# Design review: a minibinder against a Campylobacter DUF302 domain-containing protein

Target sequence: MKKIFILALFTCLAFSSSNLIKLQTNLSVDETTKKALEILKSKELKVFDVIQHSKLAKDVGLDMSDTTVIIFGSPKVGTLLMQCSNEIALELPLKFLIYKNQDKTILAYEDIKQTAKRYNAQDCNIVSKISEVQDKLSHTITK

Starting binder, 63 residues: MTLEELQAKLAELQRQAEETRQKGPSGENKDDLFDLEMRIFMTEIEVENKKKKDAREALGLPQ

Computed backbone of the complex, before any changes:
């Protein structure tokens, strides 16, 4: 009888769950995206881009579940954050990820408090306000 | 806008937000309050930036 112990390495589910905050909605990815764009504009936030990854995949003959990234923010707010750390600019503007998981749509994002910790910018006075805005936006979009 | 105009805009937005809080917000008033809070936030940034620009100009500094 061969002993198969390699599978024990697979149970090293030190695969941490993602650091993303995830919210569910019954809307489709496209409907959620449209609602998010309307809400972002109504709050005077700039939408820099909308990246429809699943449509881009289809254009090259590949299939994936519906997946869209909204890139948004405010240059005024982002500048205050980058004044605390130039390097955090690599993580800006903010993003919402909207994707299909089974029969539900997920809106996901990284809380800016987590982002700021990686860049030693957690004490930047704007971080808590940005985090509050992310929370309010995400709940408004998904309700 | 001048600093005085920005400060007046901020004060008006703050009064509107306080009136909305005092009405005991329903679900609809929560969205109206969120709109006002975002406008206050953006206007506060503009006020602070204008203060810094006016101070630099008064001292003859480039920025």
């Amino acid at each position: 009888m061969k002993k198969i112990f390699i599978l024990a390495l697979f149970t090293c589910l030190a695969f941490s769950s993602s650091n993303l905050i995830k919210l569910q909605t019954n809307l489709s990815v496209d409907e959620t995206t449209k609602k998010a764009l309307e809400i972002l504009k109504s709050k005077e936030l700039k939408v820099f881009d909308v990246i429809q990854h699943s449509k881009l995949a289809k254009d090259v003959g590949l299939d994936m579940s519906d997946t869209t990234v909204i890139i948004f923010g405010s240059p005024k707010v982002g500048t205050l954050l980058m004044q605390c750390s130039n390097e955090i600019a690599l993580e800006l503007p903010l993003k919402f990820l909207i994707y299909k998981n089974q029969d539900k749509t997920i809106l996901a994002y990284e809380d800016i408090k987590q982002t700021a910790k990686r860049y030693n910018a957690q004490d930047c006075n704007i971080v808590s306000k940005i985090s509050e805005v992310q929370d309010k936006l995400s709940h408004t979009i998904t309700k | 806008m001048t600093l005085e105009e920005l400060q007046a805009k901020l004060a008006e937005l703050q009064r509107q937000a306080e009136e909305t809080r005092q009405k005991g917000p329903s679900g609809e008033n929560k969205d109206d309050l969120f709109d006002l809070e975002m406008r206050i936030f953006m206007t506060e940034i503009e006020v602070e930036n204008k203060k810094k620009k006016d101070a630099r100009e008064a001292l003859g500094l480039p920025q």

The site on this Campylobacter DUF302 domain-containing protein is a mostly helical surface. Target residues L45, V77, L80, I126, I130, V133 and L137 offer nonpolar side chains, while K43, E44, K76, K129, K136 and K143 make the surroundings largely positive.

The binder presents its second helix, with F34, M38, F41, M42 and I45 forming a nonpolar stripe. Alongside, its D35, E37, R39 and E46 form salt bridges with target K43, K136, E44 and K76, respectively.

All structures and binding effects here are computed, not measured. Each mutant is built from and compared with the reference, meaning the best design so far.

## 1. F to W at position 41, E to D at position 46

Introducing these two changes into the binder raises its predicted affinity. W41 keeps the phenylalanine's contacts with target V77, I126 and K129 and also reaches I130 and V133. D46 retains the salt bridge to target K76 but no longer lies against it, and binder I45 loses touch with target V77. The larger ring plausibly covers the nonpolar surface better, though neither change is tested alone. Both carry forward.

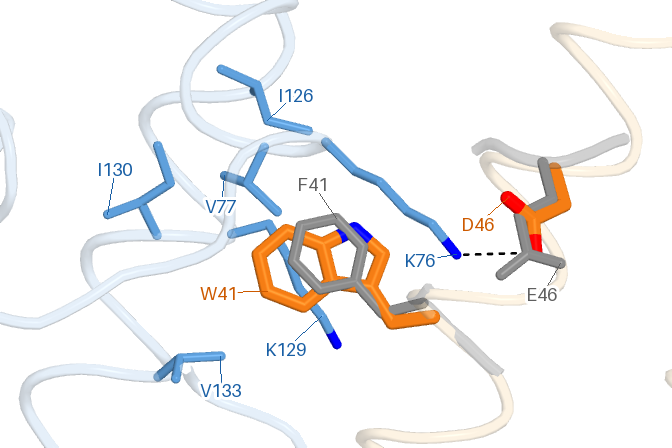
F to W at position 41 and E to D at position 46, with old side chains gray, new ones orange, and target K76, V77, I126, K129, I130 and V133 blue. These views use one predicted model apiece and draw its polar contacts as dashes; the text follows the consensus of the predictions, so the two can differ.

## 2. D to E at position 35, R to L at position 39

The computed effect of this pair on binding is strongly unfavorable. E35 still touches target K43 and L39 rests against target E44, but both salt bridges disappear. Leaving E44 beside a nonpolar side chain may be costly, although the two changes cannot be separated. The reference stays.

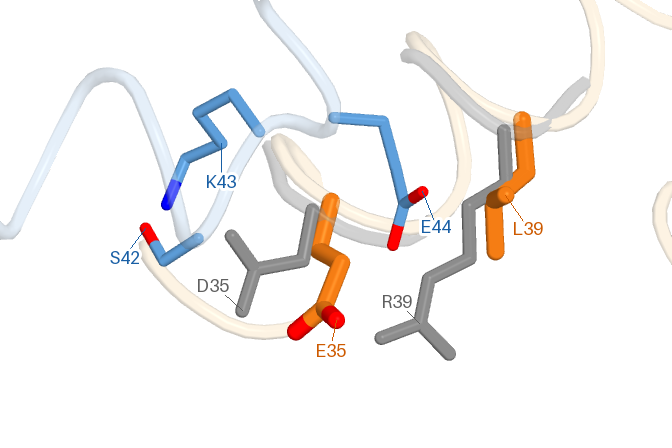
D to E at position 35 and R to L at position 39, beside target S42, K43 and E44.

## 3. E to Q at position 37, R to E at position 39

Together, these changes are predicted to make the binder much worse at binding. In the reference, E37 pairs with target K136 and R39 with target E44; the mutant cannot be placed reliably on the target. Removing one charge and reversing another next to E44 probably spoils the electrostatic match. Neither change is kept.

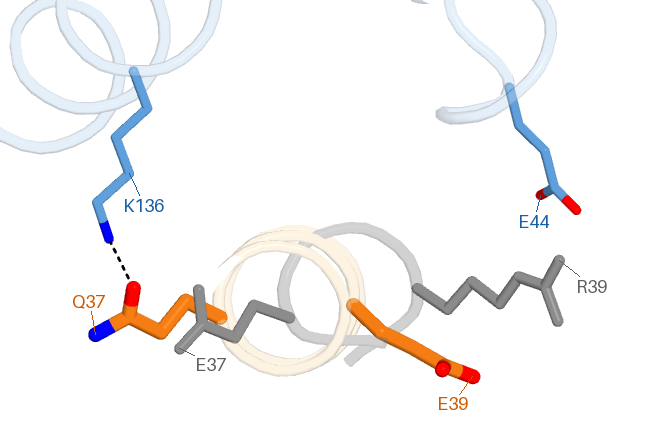
E to Q at position 37 and R to E at position 39, with target E44 and K136.

## 4. D to T at position 35

With threonine here, the binder's modelled grip tightens. D35 lies against target K43 and forms a salt bridge with it, whereas T35 makes a hydrogen bond to that residue. A backbone hydrogen bond also appears between binder D31 and K43. These bonds seem to suit the spot better than the original charge pair. This mutant becomes the reference.

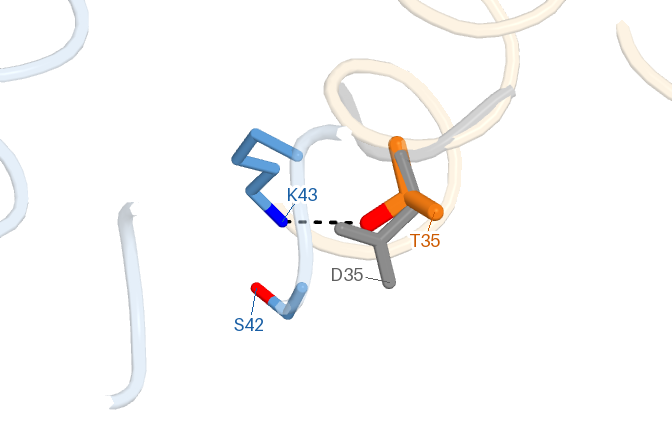
D to T at position 35, beside target S42 and K43.

## 5. W to D at position 41

This mutant is expected to bind far less tightly than the reference. W41 spans target V77, I126, K129, I130 and V133, while with D41 no dependable bound arrangement emerges. A short, charged side chain would leave this nonpolar patch uncovered and be costly to bury. W41 stays.

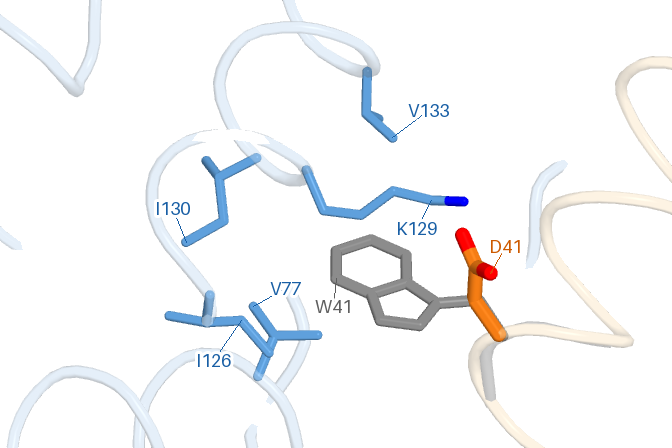
W to D at position 41, laid onto the reference's pose, with target V77, I126, K129, I130 and V133.

## 6. M to L at position 38, D to E at position 46

Making both changes lowers the binder's predicted affinity. L38 keeps methionine's contacts with target K43 and V133 but misses L45, and binder R39 no longer rests on target E44. E46 keeps the salt bridge to target K76 and regains packing there. Leucine's shorter reach is a plausible cause, but a cost from E46 cannot be excluded. The reference is unchanged.

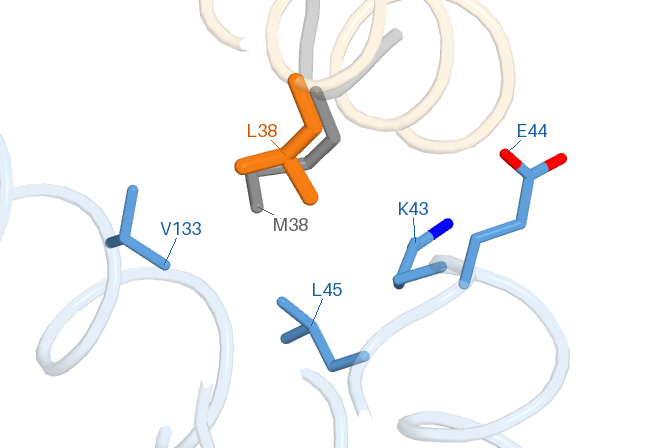
M to L at position 38, with target K43, E44, L45 and V133.

## 7. R to K at position 39, M to Y at position 42

The predicted effect of this pair is unfavorable. K39 touches target E44 without arginine's salt bridge. Y42 trades methionine's packing against target E44 and V77 for a hydrogen bond to the backbone of target K43. That lysine also loses its hydrogen bond and salt bridge with binder D31 and pairs with binder D32 instead. The new polar contacts apparently do not repay the losses, and both changes are dropped.

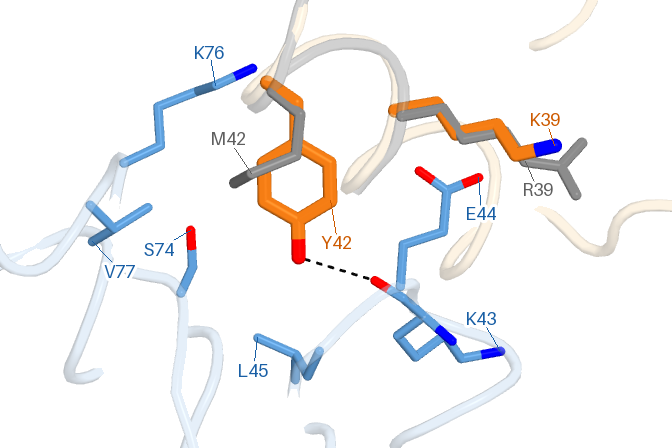
M to Y at position 42 and R to K at position 39, with target K43, E44, L45, S74, K76 and V77.

## 8. G to D at position 27

This change makes the design a better binder in the prediction. G27 has no consistent contact with the target, and D27 only grazes target K143. So faint a contact explains little. Attraction to the lysine-rich surface may help, as may replacing a flexible glycine in a helix. D27 joins the reference.

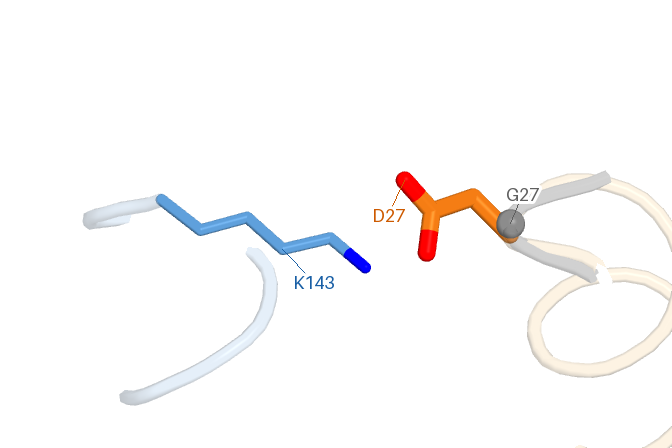
G to D at position 27, near target K143.

## 9. F to Y at position 34, M to V at position 42

The modelled grip of this double mutant loosens sharply. In the reference, F34 sits against target K43, K136 and L137, and M42 against target E44 and V77. The mutant's placement is too uncertain to assign contacts. Tyrosine's hydroxyl may be hard to accommodate, and valine is short and less suited to a helix, so either could contribute. Neither is retained.

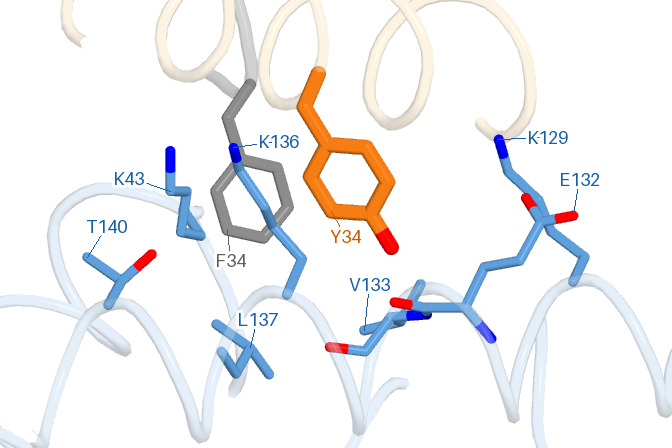
F to Y at position 34, with target residues including K43, V133, K136 and L137.

## 10. M to W at position 38, W to F at position 41

This mutant is predicted to bind much less tightly than the reference. W38 keeps the contacts with target K43, L45 and V133, adding V77 and a hydrogen bond to the K43 backbone. F41, however, falls short of target I130 and V133, and binder R39 and M42 both stop packing against target E44. Moving the bulk one helical turn may disturb how the helix sits. The reference stands.

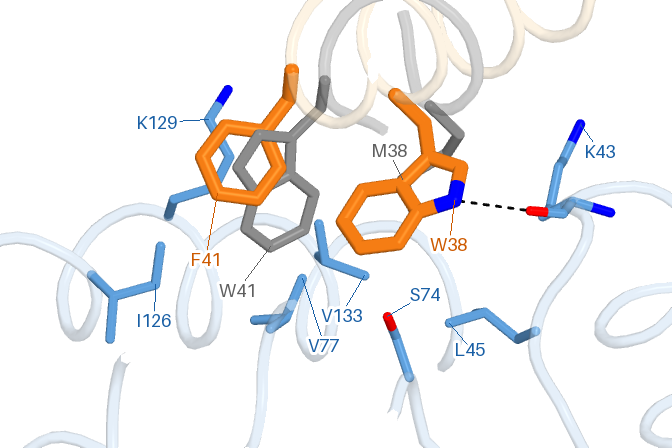
M to W at position 38 and W to F at position 41, with target K43, L45, S74, V77, I126, K129 and V133.

## 11. F to V at position 34

Introducing valine here greatly lowers predicted affinity. The F34 ring lies against target K43, K136 and L137, but the V34 mutant has no trustworthy docked position. A small, branched side chain probably cannot span the gap to L137 and the lysines' hydrocarbon stems. F34 stays.

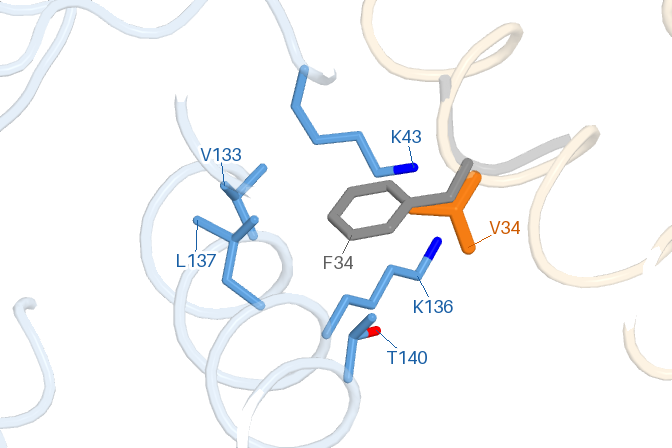
F to V at position 34, with target K43, V133, K136, L137 and T140.

## 12. F to L at position 34

Leucine's computed effect on binding is unfavorable. L34 preserves the contacts with target K43 and K136 but loses L137. The penalty is milder than valine's, which suggests that a longer nonpolar side chain fills part of the ring's space. The change is not kept.

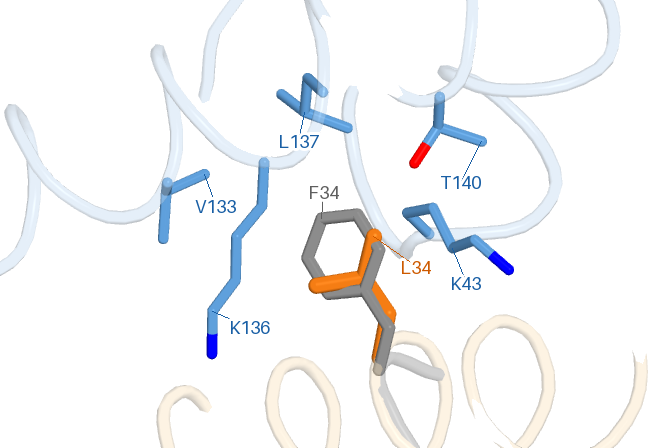
F to L at position 34, with target K43, V133, K136, L137 and T140.

## 13. D to Y at position 46

This change is expected to make the design bind worse. Y46 lies against target K76, replacing the salt bridge made by D46. At this end of the interface, an opposite charge appears more useful than an aromatic surface. D46 remains.

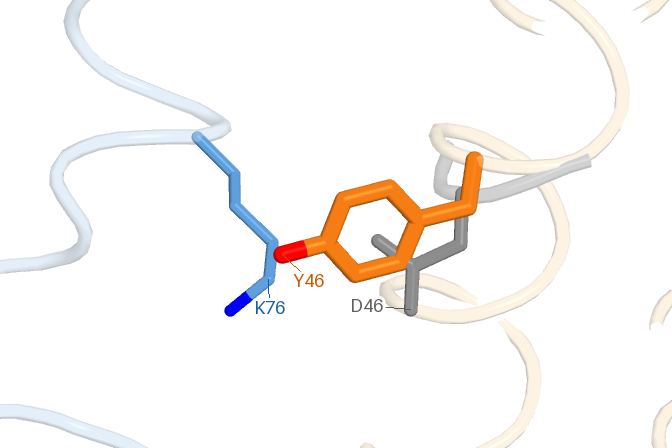
D to Y at position 46, beside target K76.

## 14. F to D at position 34

With aspartate here, the predicted grip loosens greatly. D34 forms a salt bridge to target K136 but gives up the ring's packing against K43, K136 and L137. Binder M42 also loses contact with target E44. Despite the nearby lysines, this position seems to need nonpolar bulk more than charge. The reference keeps F34.

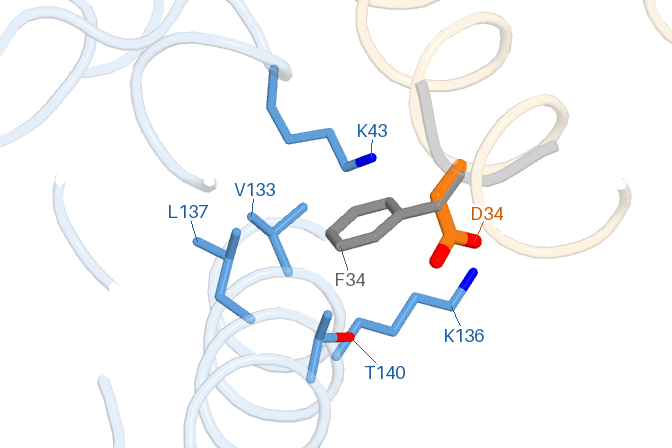
F to D at position 34, with target K43, V133, K136, L137 and T140.

## 15. E to W at position 37

This mutant is computed to bind less tightly than the reference. W37 spreads over target K129, E132, V133 and K136, in place of the salt bridge from E37 to K136. Elsewhere, binder W41 loses target I130 and binder M42 loses target E44. The added surface apparently cannot offset the missing charge pair and disturbed packing. E37 stays.

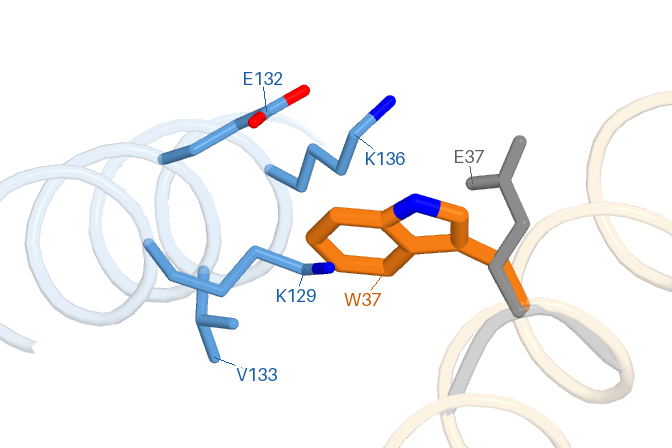
E to W at position 37, with target K129, E132, V133 and K136.

## 16. M to W at position 38

Introducing this change alone sharply lowers predicted affinity. W38 keeps target L45 and V133, adds S74 and V77, and exchanges packing against K43 for a hydrogen bond to its backbone. Binder W41 loses target I130 and V133, and binder M42 loses target E44. The large ring probably crowds its neighbors out of place, which could by itself account for mutant 10. M38 remains.

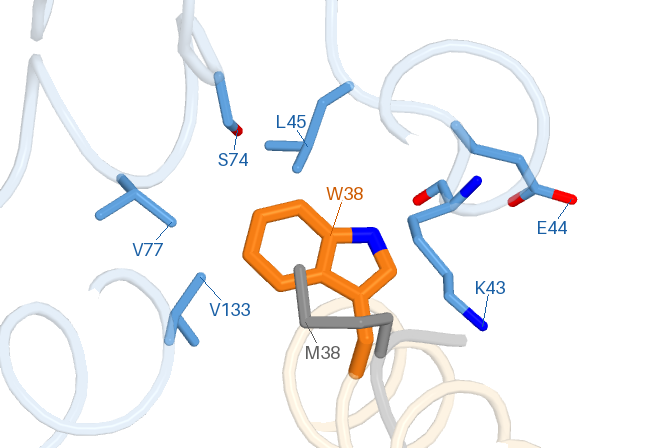
M to W at position 38, with target K43, E44, L45, S74, V77 and V133.

## 17. D to N at position 27, M to Q at position 42

The modelled effect of these changes is strongly unfavorable. N27 loses the faint contact with target K143. Q42 forms a hydrogen bond to target S74 in place of methionine's packing against E44 and V77. As in mutant 7, a polar bond may be a poor substitute for that packing, but the lost charge at position 27 could also matter. Neither change carries forward.

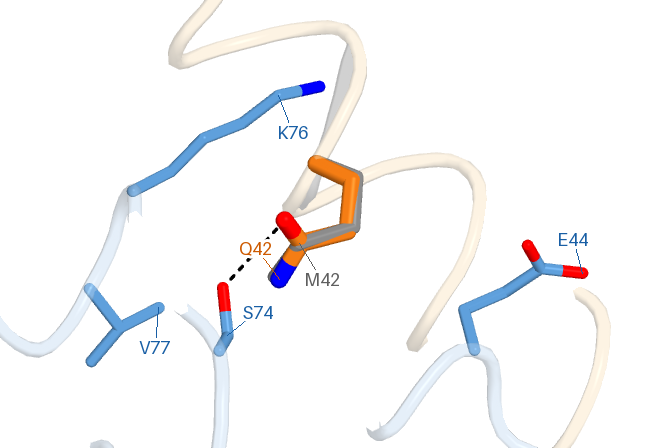
M to Q at position 42, with target E44, S74, K76 and V77.

## 18. R to K at position 39

This change makes little difference to predicted binding. K39 still rests against target E44 but lacks arginine's salt bridge, so that bridge seems dispensable when a long, positive side chain remains. This points to Y42 as the likelier liability in mutant 7, although that mutant lacks D27. The reference keeps R39.

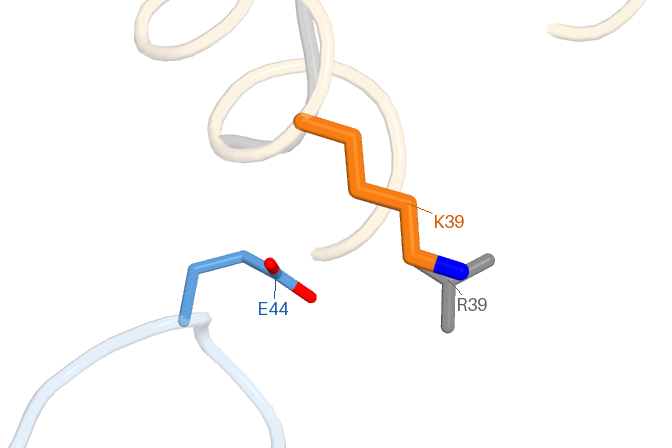
R to K at position 39, beside target E44.

## 19. M to H at position 38

The histidine mutant is predicted to bind far less tightly than the reference. H38 touches target L45 and forms a hydrogen bond to the K43 backbone, but loses methionine's packing against K43 and V133. Binder R39 and M42 also cease to pack against target E44. A rigid, polar ring seems ill suited to a space that flexible methionine fills. M38 stays.

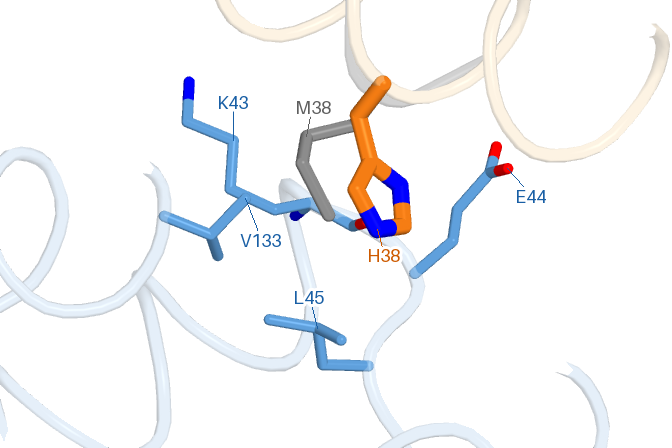
M to H at position 38, with target K43, E44, L45 and V133.

## The best design

Mutant 8 is the best overall, with far better predicted binding than the start. It carries G to D at position 27, D to T at position 35, F to W at position 41 and E to D at position 46, and its interface is modelled with confidence.

Final sequence: MTLEELQAKLAELQRQAEETRQKGPSDENKDDLFTLEMRIWMTEIDVENKKKKDAREALGLPQ

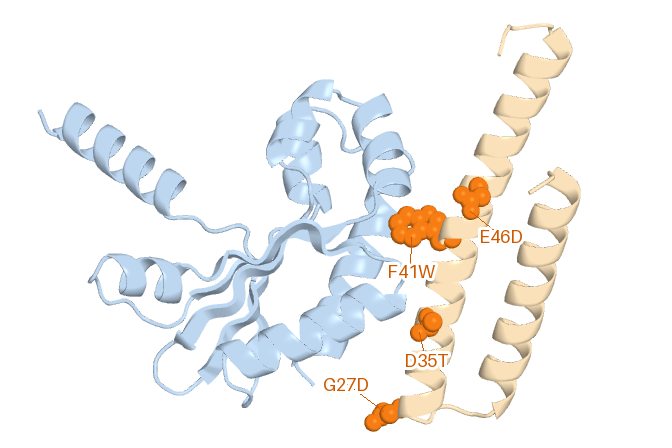
The whole final complex, with the target pale blue, the binder pale orange and side chains that differ from the start as orange spheres.

## What this target wants from a binder

The predictions favor a helix with a closely fitted nonpolar stripe. Binder position 34 does best with phenylalanine against target L137, and position 38 with flexible methionine between target L45 and V133. Position 41 favors a large aromatic, with tryptophan reaching target I130 and V133, although its advantage over phenylalanine is never isolated. M42 against target V77 looks worth keeping, on evidence from paired changes only. Binder I45 touches target K76 and L80 but is untested.

Around the stripe, the predictions favor polar side chains matched to the target's charges: acids at binder positions 27, 37 and 46 near target K143, K136 and K76, and T35 with D31 engaging target K43. Either arginine or lysine serves at position 39, opposite target E44.

They disfavor shrinking the stripe's residues or making them polar, putting tryptophan or histidine at position 38, and replacing the acids at 37 or 46 with aromatics. A new hydrogen bond or salt bridge is predicted to be a poor trade when it costs the packing of F34, M38, W41 or M42.